Scientist: The target is a DUF3450 domain-containing protein from an unclassified Paenibacillus. Its largely helical site mixes aromatic and aliphatic side chains with charged ones, so a binder has to cover greasy surface without stranding a charge away from water.

The target sequence is: MQQSLERLEGLARGCMKIVNHMHDGNGGASNPELARLKQAVDEVDKQLSGLRAGNGELDSQSIASLKEQIDQIERIAEPLNRQMENSYRQEVGSDTQAYQSLPIDEQREYEEAYHGKIDTMSMDKLKDNLSEMRSVLNGAS

The starting design, a 67-residue minibinder, is: MRRRSRKARERQEKAVRDFARFLAVLGDPSDRKREDLRELFEELRRPVADDPELERELTEVYEEAIS

The two are predicted to dock like this:
């Protein structure tokens, strides 16, 4: 009976860890869209904690509210994901040269590219967690 | 062969730490994500190939994540 709420909490906590990792690693205070993303995920986590404290039942109003919050998170994440994919796809290659022999500007660009890849994979994991949360909510309704 | 500057090493150490923290968040990867992880691992190996401690740390973190 409480398995759905427990599963949702675990998924939301995973989303929080992902968003905190991206926020901390990218100077999130200077990126307002990452700050918006973090706030939106935090709101879902707060709602689930409140439902857990209130005997852990998912009524139809709570399910609809959580689905809308998931939709909001995805709306915030979509343009960020495109920015991160663009940064990753512009990575500077150095296949034939020793990294240490590259000019400093190229070394920085190469290093920024793999931070972008980590961010892209983080956004993919966030999307997977949101999809699973939606699946759990659909099964509960 | 010149050794890396202190700032370059610090950036690479940070990238390895960020990779390790990401793997802790990722959990058990799907088959598709395993290929993406292998590509990322190979990209991170290149700048650290002449630093045995950092290469070992990167490899250990990666191999544990895909085990």
């Amino acid at each position: 009976m409480q398995q759905s709420l427990e599963r949702l909490e675990g998924l939301a906590r995973g989303c929080m860890k992902i968003v905190n990792h991206m926020h901390d690693g990218n100077g999130g205070a200077s990126n307002p869209e990452l700050a918006r993303l973090k706030q939106a995920v935090d709101e879902v986590d707060k709602q689930l904690s409140g439902l857990r404290a209130g005997n852990g039942e998912l009524d139809s109003q709570s399910i609809a509210s959580l689905k809308e919050q998931i939709d909001q998170i995805e709306r915030i994440a979509e343009p960020l994901n495109r920015q991160m994919e663009n940064s990753y796809r512009q990575e500077v290659g150095s296949d034939t040269q020793a990294y240490q022999s590259l000019p400093i500007d190229e070394q920085r660009e190469y290093e920024e590219a793999y931070h972008g890849k980590i961010d892209t994979m983080s956004m993919d994991k966030l999307k997977d967690n949101l999809s699973e949360m939606r699946s759990v909510l659909n099964g509960a309704s | 062969m010149r050794r890396r500057s202190r700032k370059a090493r610090e950036r690479q150490e940070k990238a390895v730490r960020d990779f390790a923290r990401f793997l802790a968040v990722l959990g058990d990867p799907s088959d598709r994500k395993r290929e993406d992880l292998r590509e990322l691992f190979e990209e991170l190996r290149r700048p650290v190939a002449d630093d045995p401690e950092l290469e070992r740390e990167l490899t250990e973190v990666y191999e544990e994540a895909i085990s």

Colleague: Every structure and binding outcome here is computed, and none is measured. Each mutant is built on the running best and compared with it.

Scientist: With R2S, would the binder hold the target more firmly?

Colleague: No, the prediction is about as firm as before. Position 2, in the binder's opening loop, makes no lasting target contact as either residue. Elsewhere, the binder's D50 loses its hydrogen bond to the target's Q100 at no evident cost. The starting design stays the running best.

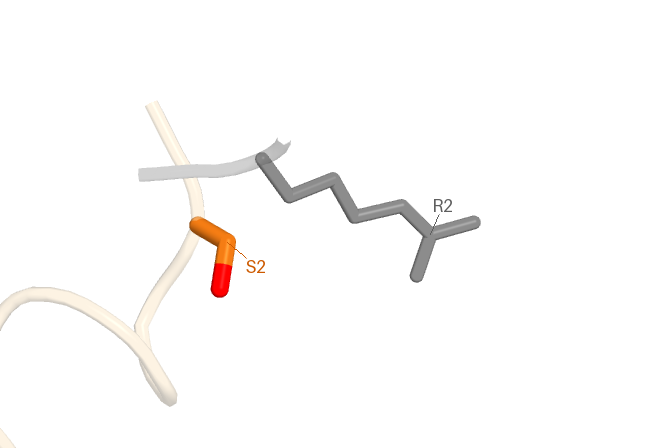
R2S, with the old binder laid onto the new pose and no target residue near enough to draw; close-ups show old side chains in gray, new ones in orange and target residues in blue. Dashes in these pictures mark polar contacts in a single prediction; the text counts only contacts that most of the models share.

Scientist: Does R11T compromise binding?

Colleague: Yes, it is predicted to. R11, on the binder's first helix, lies against the target's E111 and forms a salt bridge with it, despite the nearby positive charge of target R108. Short, neutral threonine cannot supply that pairing, which may be why the mutant has no reliable placement.

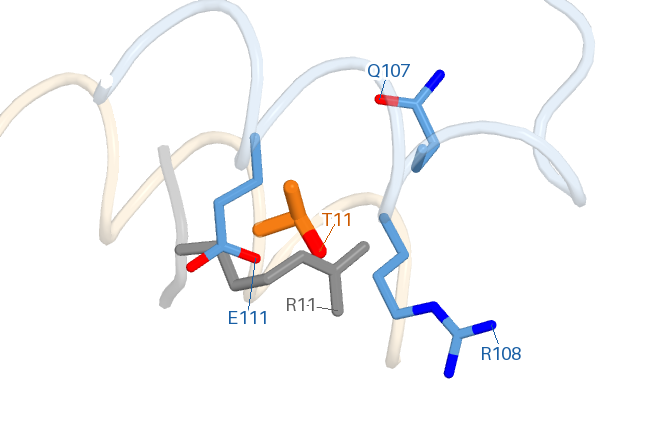
R11T beside target residues Q107, R108 and E111.

Scientist: How does F22T stack up against the running best?

Colleague: Behind it, as modelled. From the first helix, F22 rests on the target's I118, M121 and S122. A small, polar threonine would probably leave that mostly greasy patch uncovered, though the resulting complex is too uncertain to inspect.

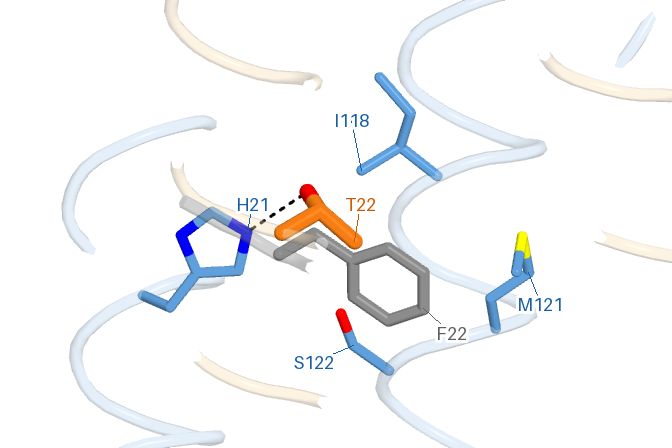
F22T with target residues H21, I118, M121 and S122.

Scientist: Is L40Y affinity-enhancing, affinity-reducing or neutral?

Colleague: Strongly affinity-reducing, by prediction. L40, on the binder's second helix, nestles against the target's K117, I118 and M121. The mutant finds no convincing position. I infer that this spot suits leucine's size and cannot accommodate a rigid ring with a hydroxyl.

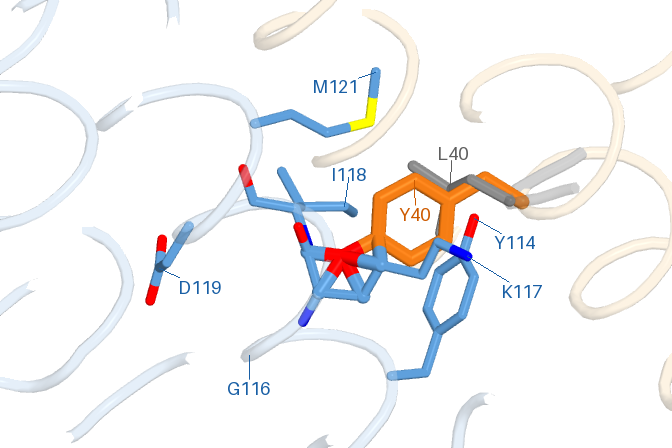
L40Y among target residues Y114, G116, K117, I118, D119 and M121.

Scientist: Is A15G a gain, a loss or neutral?

Colleague: A predicted loss. A15, in the first helix, sets its methyl group against the target's Y114. Glycine removes that group and tends to loosen helices. Either effect could matter, and the uncertain structure cannot separate them.

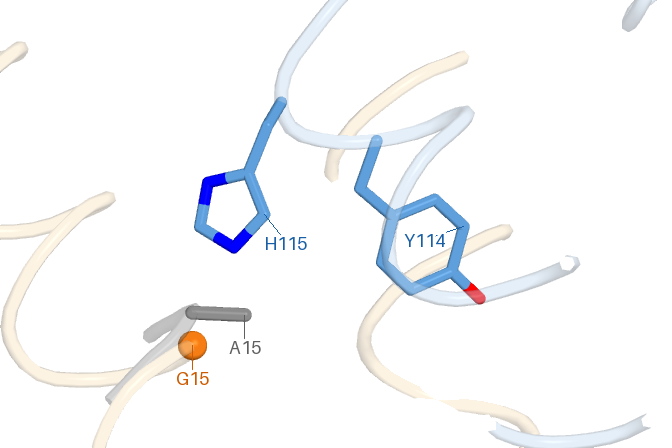
A15G next to target residues Y114 and H115.

Scientist: Would R11Y give a firmer hold?

Colleague: No, a far weaker one is expected, with no dependable binding arrangement. Tyrosine keeps some bulk but, like threonine, has no positive charge for the target's E111. Both results suggest that the salt bridge matters, and the stiff ring may add a poor fit.

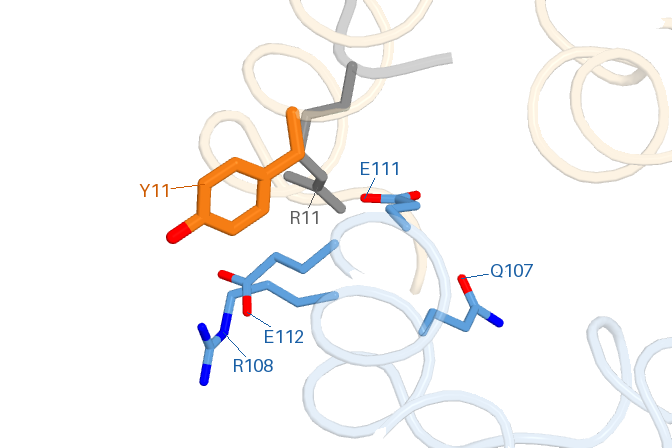
R11Y near target residues Q107, R108, E111 and E112.

Scientist: Does Q12R together with E43L compromise binding?

Colleague: No, the pair is a predicted improvement and becomes the running best. In the second helix, L43 keeps the backbone hydrogen bond that E43 makes to the target's Y110 and adds contact with V92 and K117. Leucine plausibly suits those hydrocarbon surfaces better than a carboxylate does. In the first helix, Q12 only grazes target Y99, and R12 only grazes Q100. The binder's D36 also gains a salt bridge to K117, while R11 loses its close fit against E111. Neither edit is tested alone, so the credit is shared.

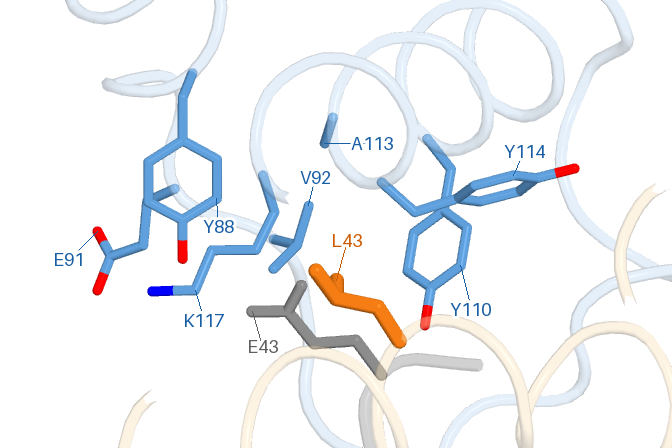
E43L with target residues Y88, E91, V92, Y110, A113, Y114 and K117.

Scientist: Where does E39R stand against the running best?

Colleague: Behind it in the predictions. E39, on the second helix, forms a salt bridge with the target's K117, whereas arginine finds no stable partner. Reversing the charge probably turns attraction into repulsion, and a new contact between binder P47 and target E111 does not compensate.

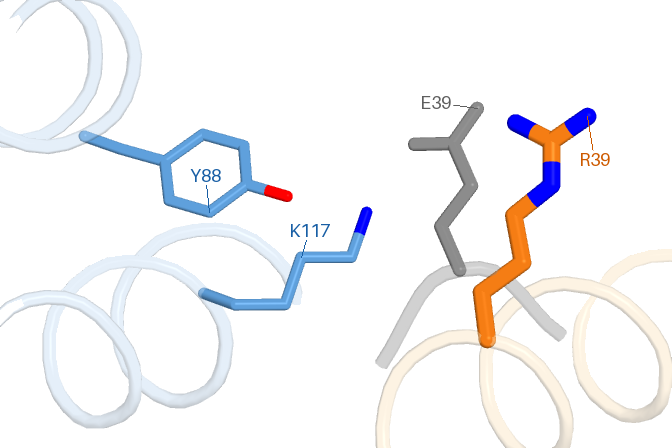
E39R beside target residues Y88 and K117.

Scientist: How would you classify D50A?

Colleague: As affinity-enhancing in the model, so it is carried forward. D50, late in the second helix, hydrogen-bonds to the target's Q100, while alanine makes no lasting contact. The binder shifts: its E39 reaches target T96 and gains a backbone hydrogen bond with Q100, and its L43 meets Y99. Meanwhile binder R46 leaves Y110 and P47 leaves Y99. Giving up the aspartate may let the helix settle into a better position.

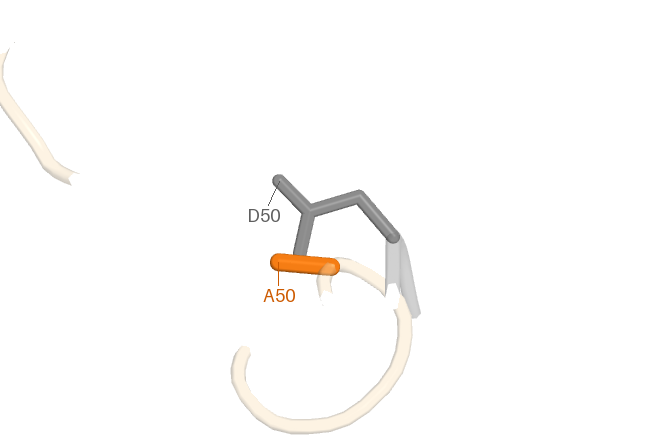
D50A, with the old binder laid onto the new pose and no target residue near enough to draw.

Scientist: Gain, loss or neutral for R3Y with L40V?

Colleague: A computed loss. Position 3, in the opening loop, stays clear of the target either way. L40 now touches the target's Y114, K117, I118 and M121, but the shorter valine reaches only K117 and I118. Binder E39 also loses T96 and Q100, although R12 gains a salt bridge with target E111. An underfilled spot at 40 is plausible, but the edits are not separated.

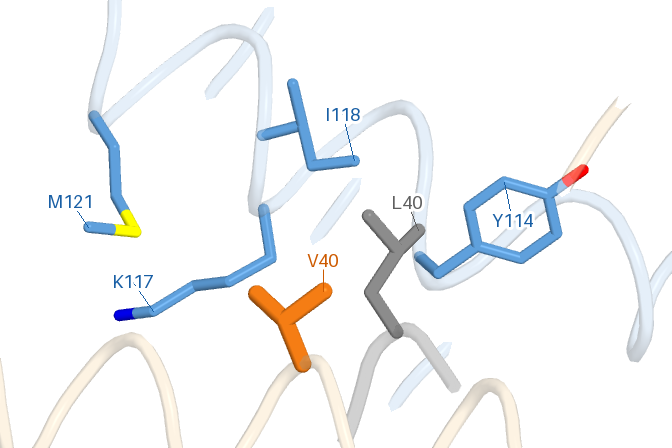
L40V with target residues Y114, K117, I118 and M121.

Scientist: Would the binder grip more firmly with D36E?

Colleague: No, less firmly, the model says. In the second helix, either residue touches the target's K117 and M121 and sits near the like-charged D124, but only aspartate forms the salt bridge with K117. Binder E39 also loses contacts with T96, Q100 and K117. The extra methylene seems to misplace the charge and disturb its neighbor.

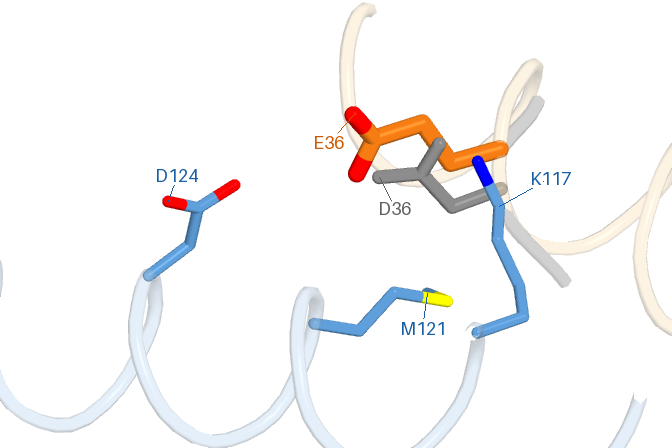
D36E near target residues K117, M121 and D124.

Scientist: Does combining L40D and L43Y compromise binding?

Colleague: Yes, severely, according to the prediction. L40 covers the greasy patch around the target's I118 and M121, and L43 now sits among Y88, Y99, Q100, A113 and K117. Aspartate would bury a charge, and tyrosine might crowd its surroundings. No trustworthy complex emerges, and either edit could be responsible.

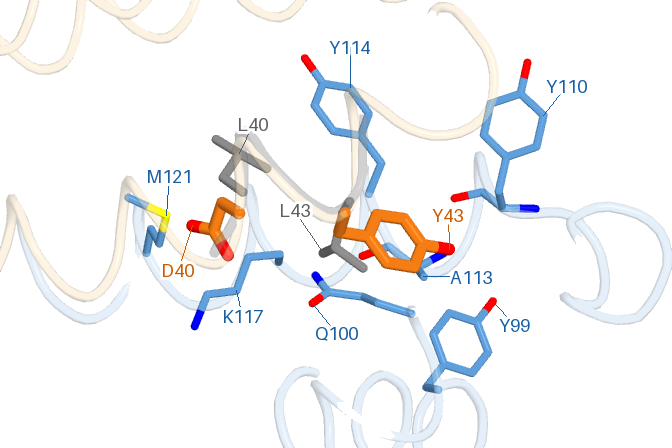
L43Y and L40D, laid onto the earlier design's pose, with target residues Y99, Q100, Y110, A113, Y114, K117 and M121.

Scientist: How does D18E with L37G compare?

Colleague: It is predicted to fall far behind. D18, on the first helix, just brushes the target's Y114 and H115, while L37, on the second, leans on M121. Glycine removes that hydrophobic cover and may weaken the helix, but with the placement unresolved, the longer glutamate cannot be cleared of blame.

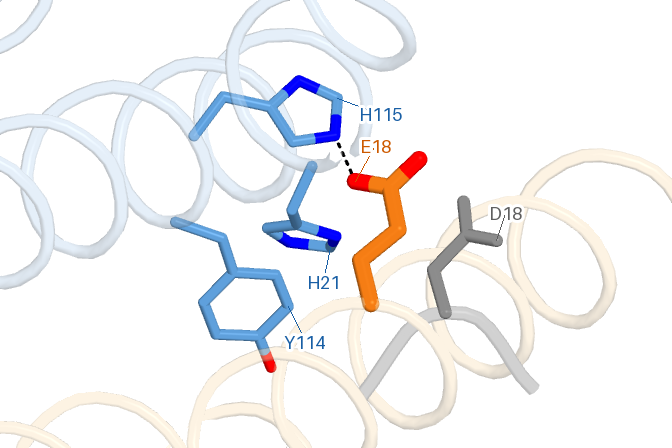
D18E beside target residues H21, Y114 and H115.

Scientist: Does F22Y enhance affinity, reduce it or leave it alone?

Colleague: It greatly reduces predicted affinity. F22 fits against the target's H21, I118 and M121, and adding just a hydroxyl leaves the model unsure where the binder sits. That group may lack room or a hydrogen-bond partner. Taken with F22T, this suggests the site favors a large, wholly nonpolar side chain.

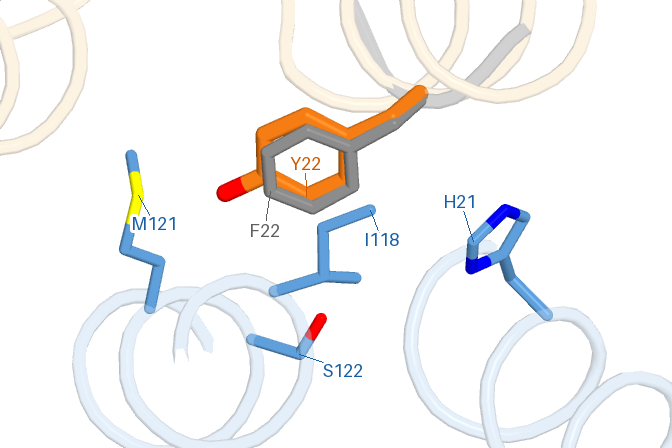
F22Y among target residues H21, I118, M121 and S122.

Scientist: What label does D28E get?

Colleague: Loss, as computed. Position 28 lies in the loop between the binder's helices and has no persistent target contact as either residue. Elsewhere, binder E39 and R46 lose hydrogen bonds to target Q100 and S101 respectively, and P47 loses I104. The local contacts do not explain why.

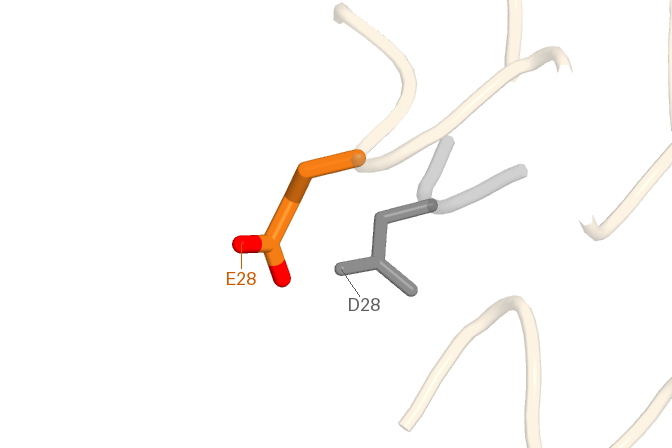
D28E, with no target residue near enough to draw.

Scientist: Would F19R plus R46Y tighten the hold?

Colleague: No, the predicted hold is much weaker, with no credible docking. F19, in the first helix, has a backbone hydrogen bond with the target's Y114. R46, in the second, hydrogen-bonds to the backbone of target Q100, S101 and L102, a pattern tyrosine's hydroxyl could hardly reproduce. Arginine at 19 might also disturb the binder's fold, so the cause stays open.

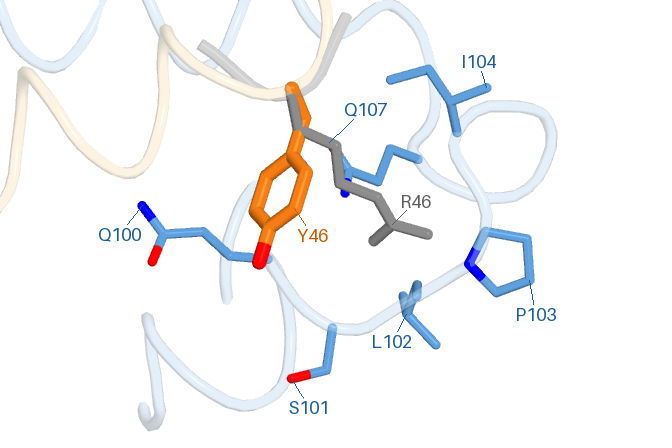
R46Y, laid onto the earlier design's pose, with target residues Q100, S101, L102, P103, I104 and Q107.

Scientist: Is binding compromised by L43W with R46S?

Colleague: Yes, heavily, in the model. The binder shifts, and W43 keeps the target's Y88 and K117 but trades Y99, Q100 and A113 for V92 and Y114. S46 touches Y99 without arginine's backbone hydrogen bonds, and binder E39 loses contacts with T96, Q100 and K117. The bulky ring may displace the helix while serine gives up its anchor, but their effects are not isolated.

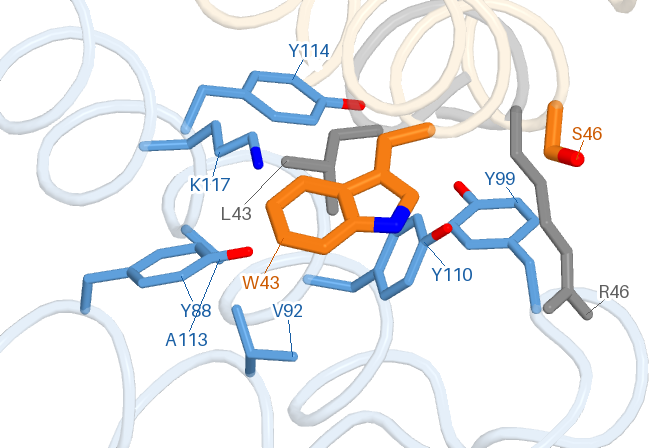
L43W and R46S with target residues Y88, V92, Y99, Y110, A113, Y114 and K117.

Scientist: How does A49S stack up against the running best?

Colleague: Ahead of it by prediction, so the edit is kept. Position 49, late in the second helix, has no sustained target contact as alanine or serine. The binder's R46 gains contact with target I104, so a subtle helix adjustment is possible, but the contacts offer no direct explanation.

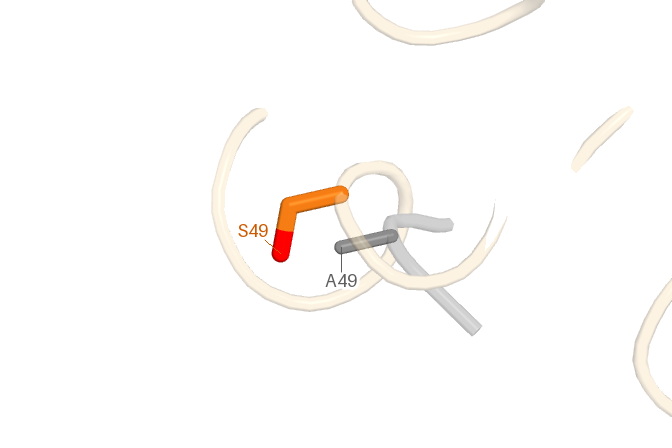
A49S, with no target residue near enough to draw.

Scientist: Which design is best overall?

Colleague: The one carrying Q12R, E43L, D50A and A49S. It is predicted to bind far better than the start, with a confidently modelled interface.

Its sequence is: MRRRSRKARERREKAVRDFARFLAVLGDPSDRKREDLRELFELLRRPVSADPELERELTEVYEEAIS

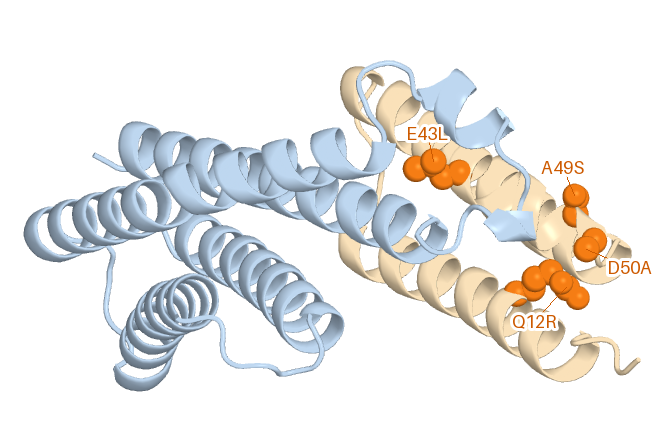
The whole final complex, with the target pale blue, the binder pale orange and side chains that differ from the start as orange spheres.

Scientist: So what does this target want from a binder?

Colleague: The predictions favor a closely fitted hydrophobic center. Binder F22 and L40 cover target I118 and M121, supported by L37 on M121 and by A15 and L44 on Y114. Leucine at 43 fits among the target's Y88, Y99, A113 and Y114, though it is only tested alongside other edits.

Around that center, they favor well-placed charges: binder R11 for target E111, and both the short D36 and E39 for K117. The modelled interface also has binder R46 hydrogen-bonding to the target backbone from Q100 to L102, and R32 and K33 pairing with target D124. Off the interface, alanine at 50 and serine at 49 are favored, apparently through indirect effects.

The predictions argue against polar groups at 22, departures from leucine at 40, glycine at 15, an uncharged residue at 11, a longer acid at 36 and a positive charge at 39. Large aromatics at 43, glycine at 37 and replacements for R46 are also suspect, though that evidence comes only from paired edits.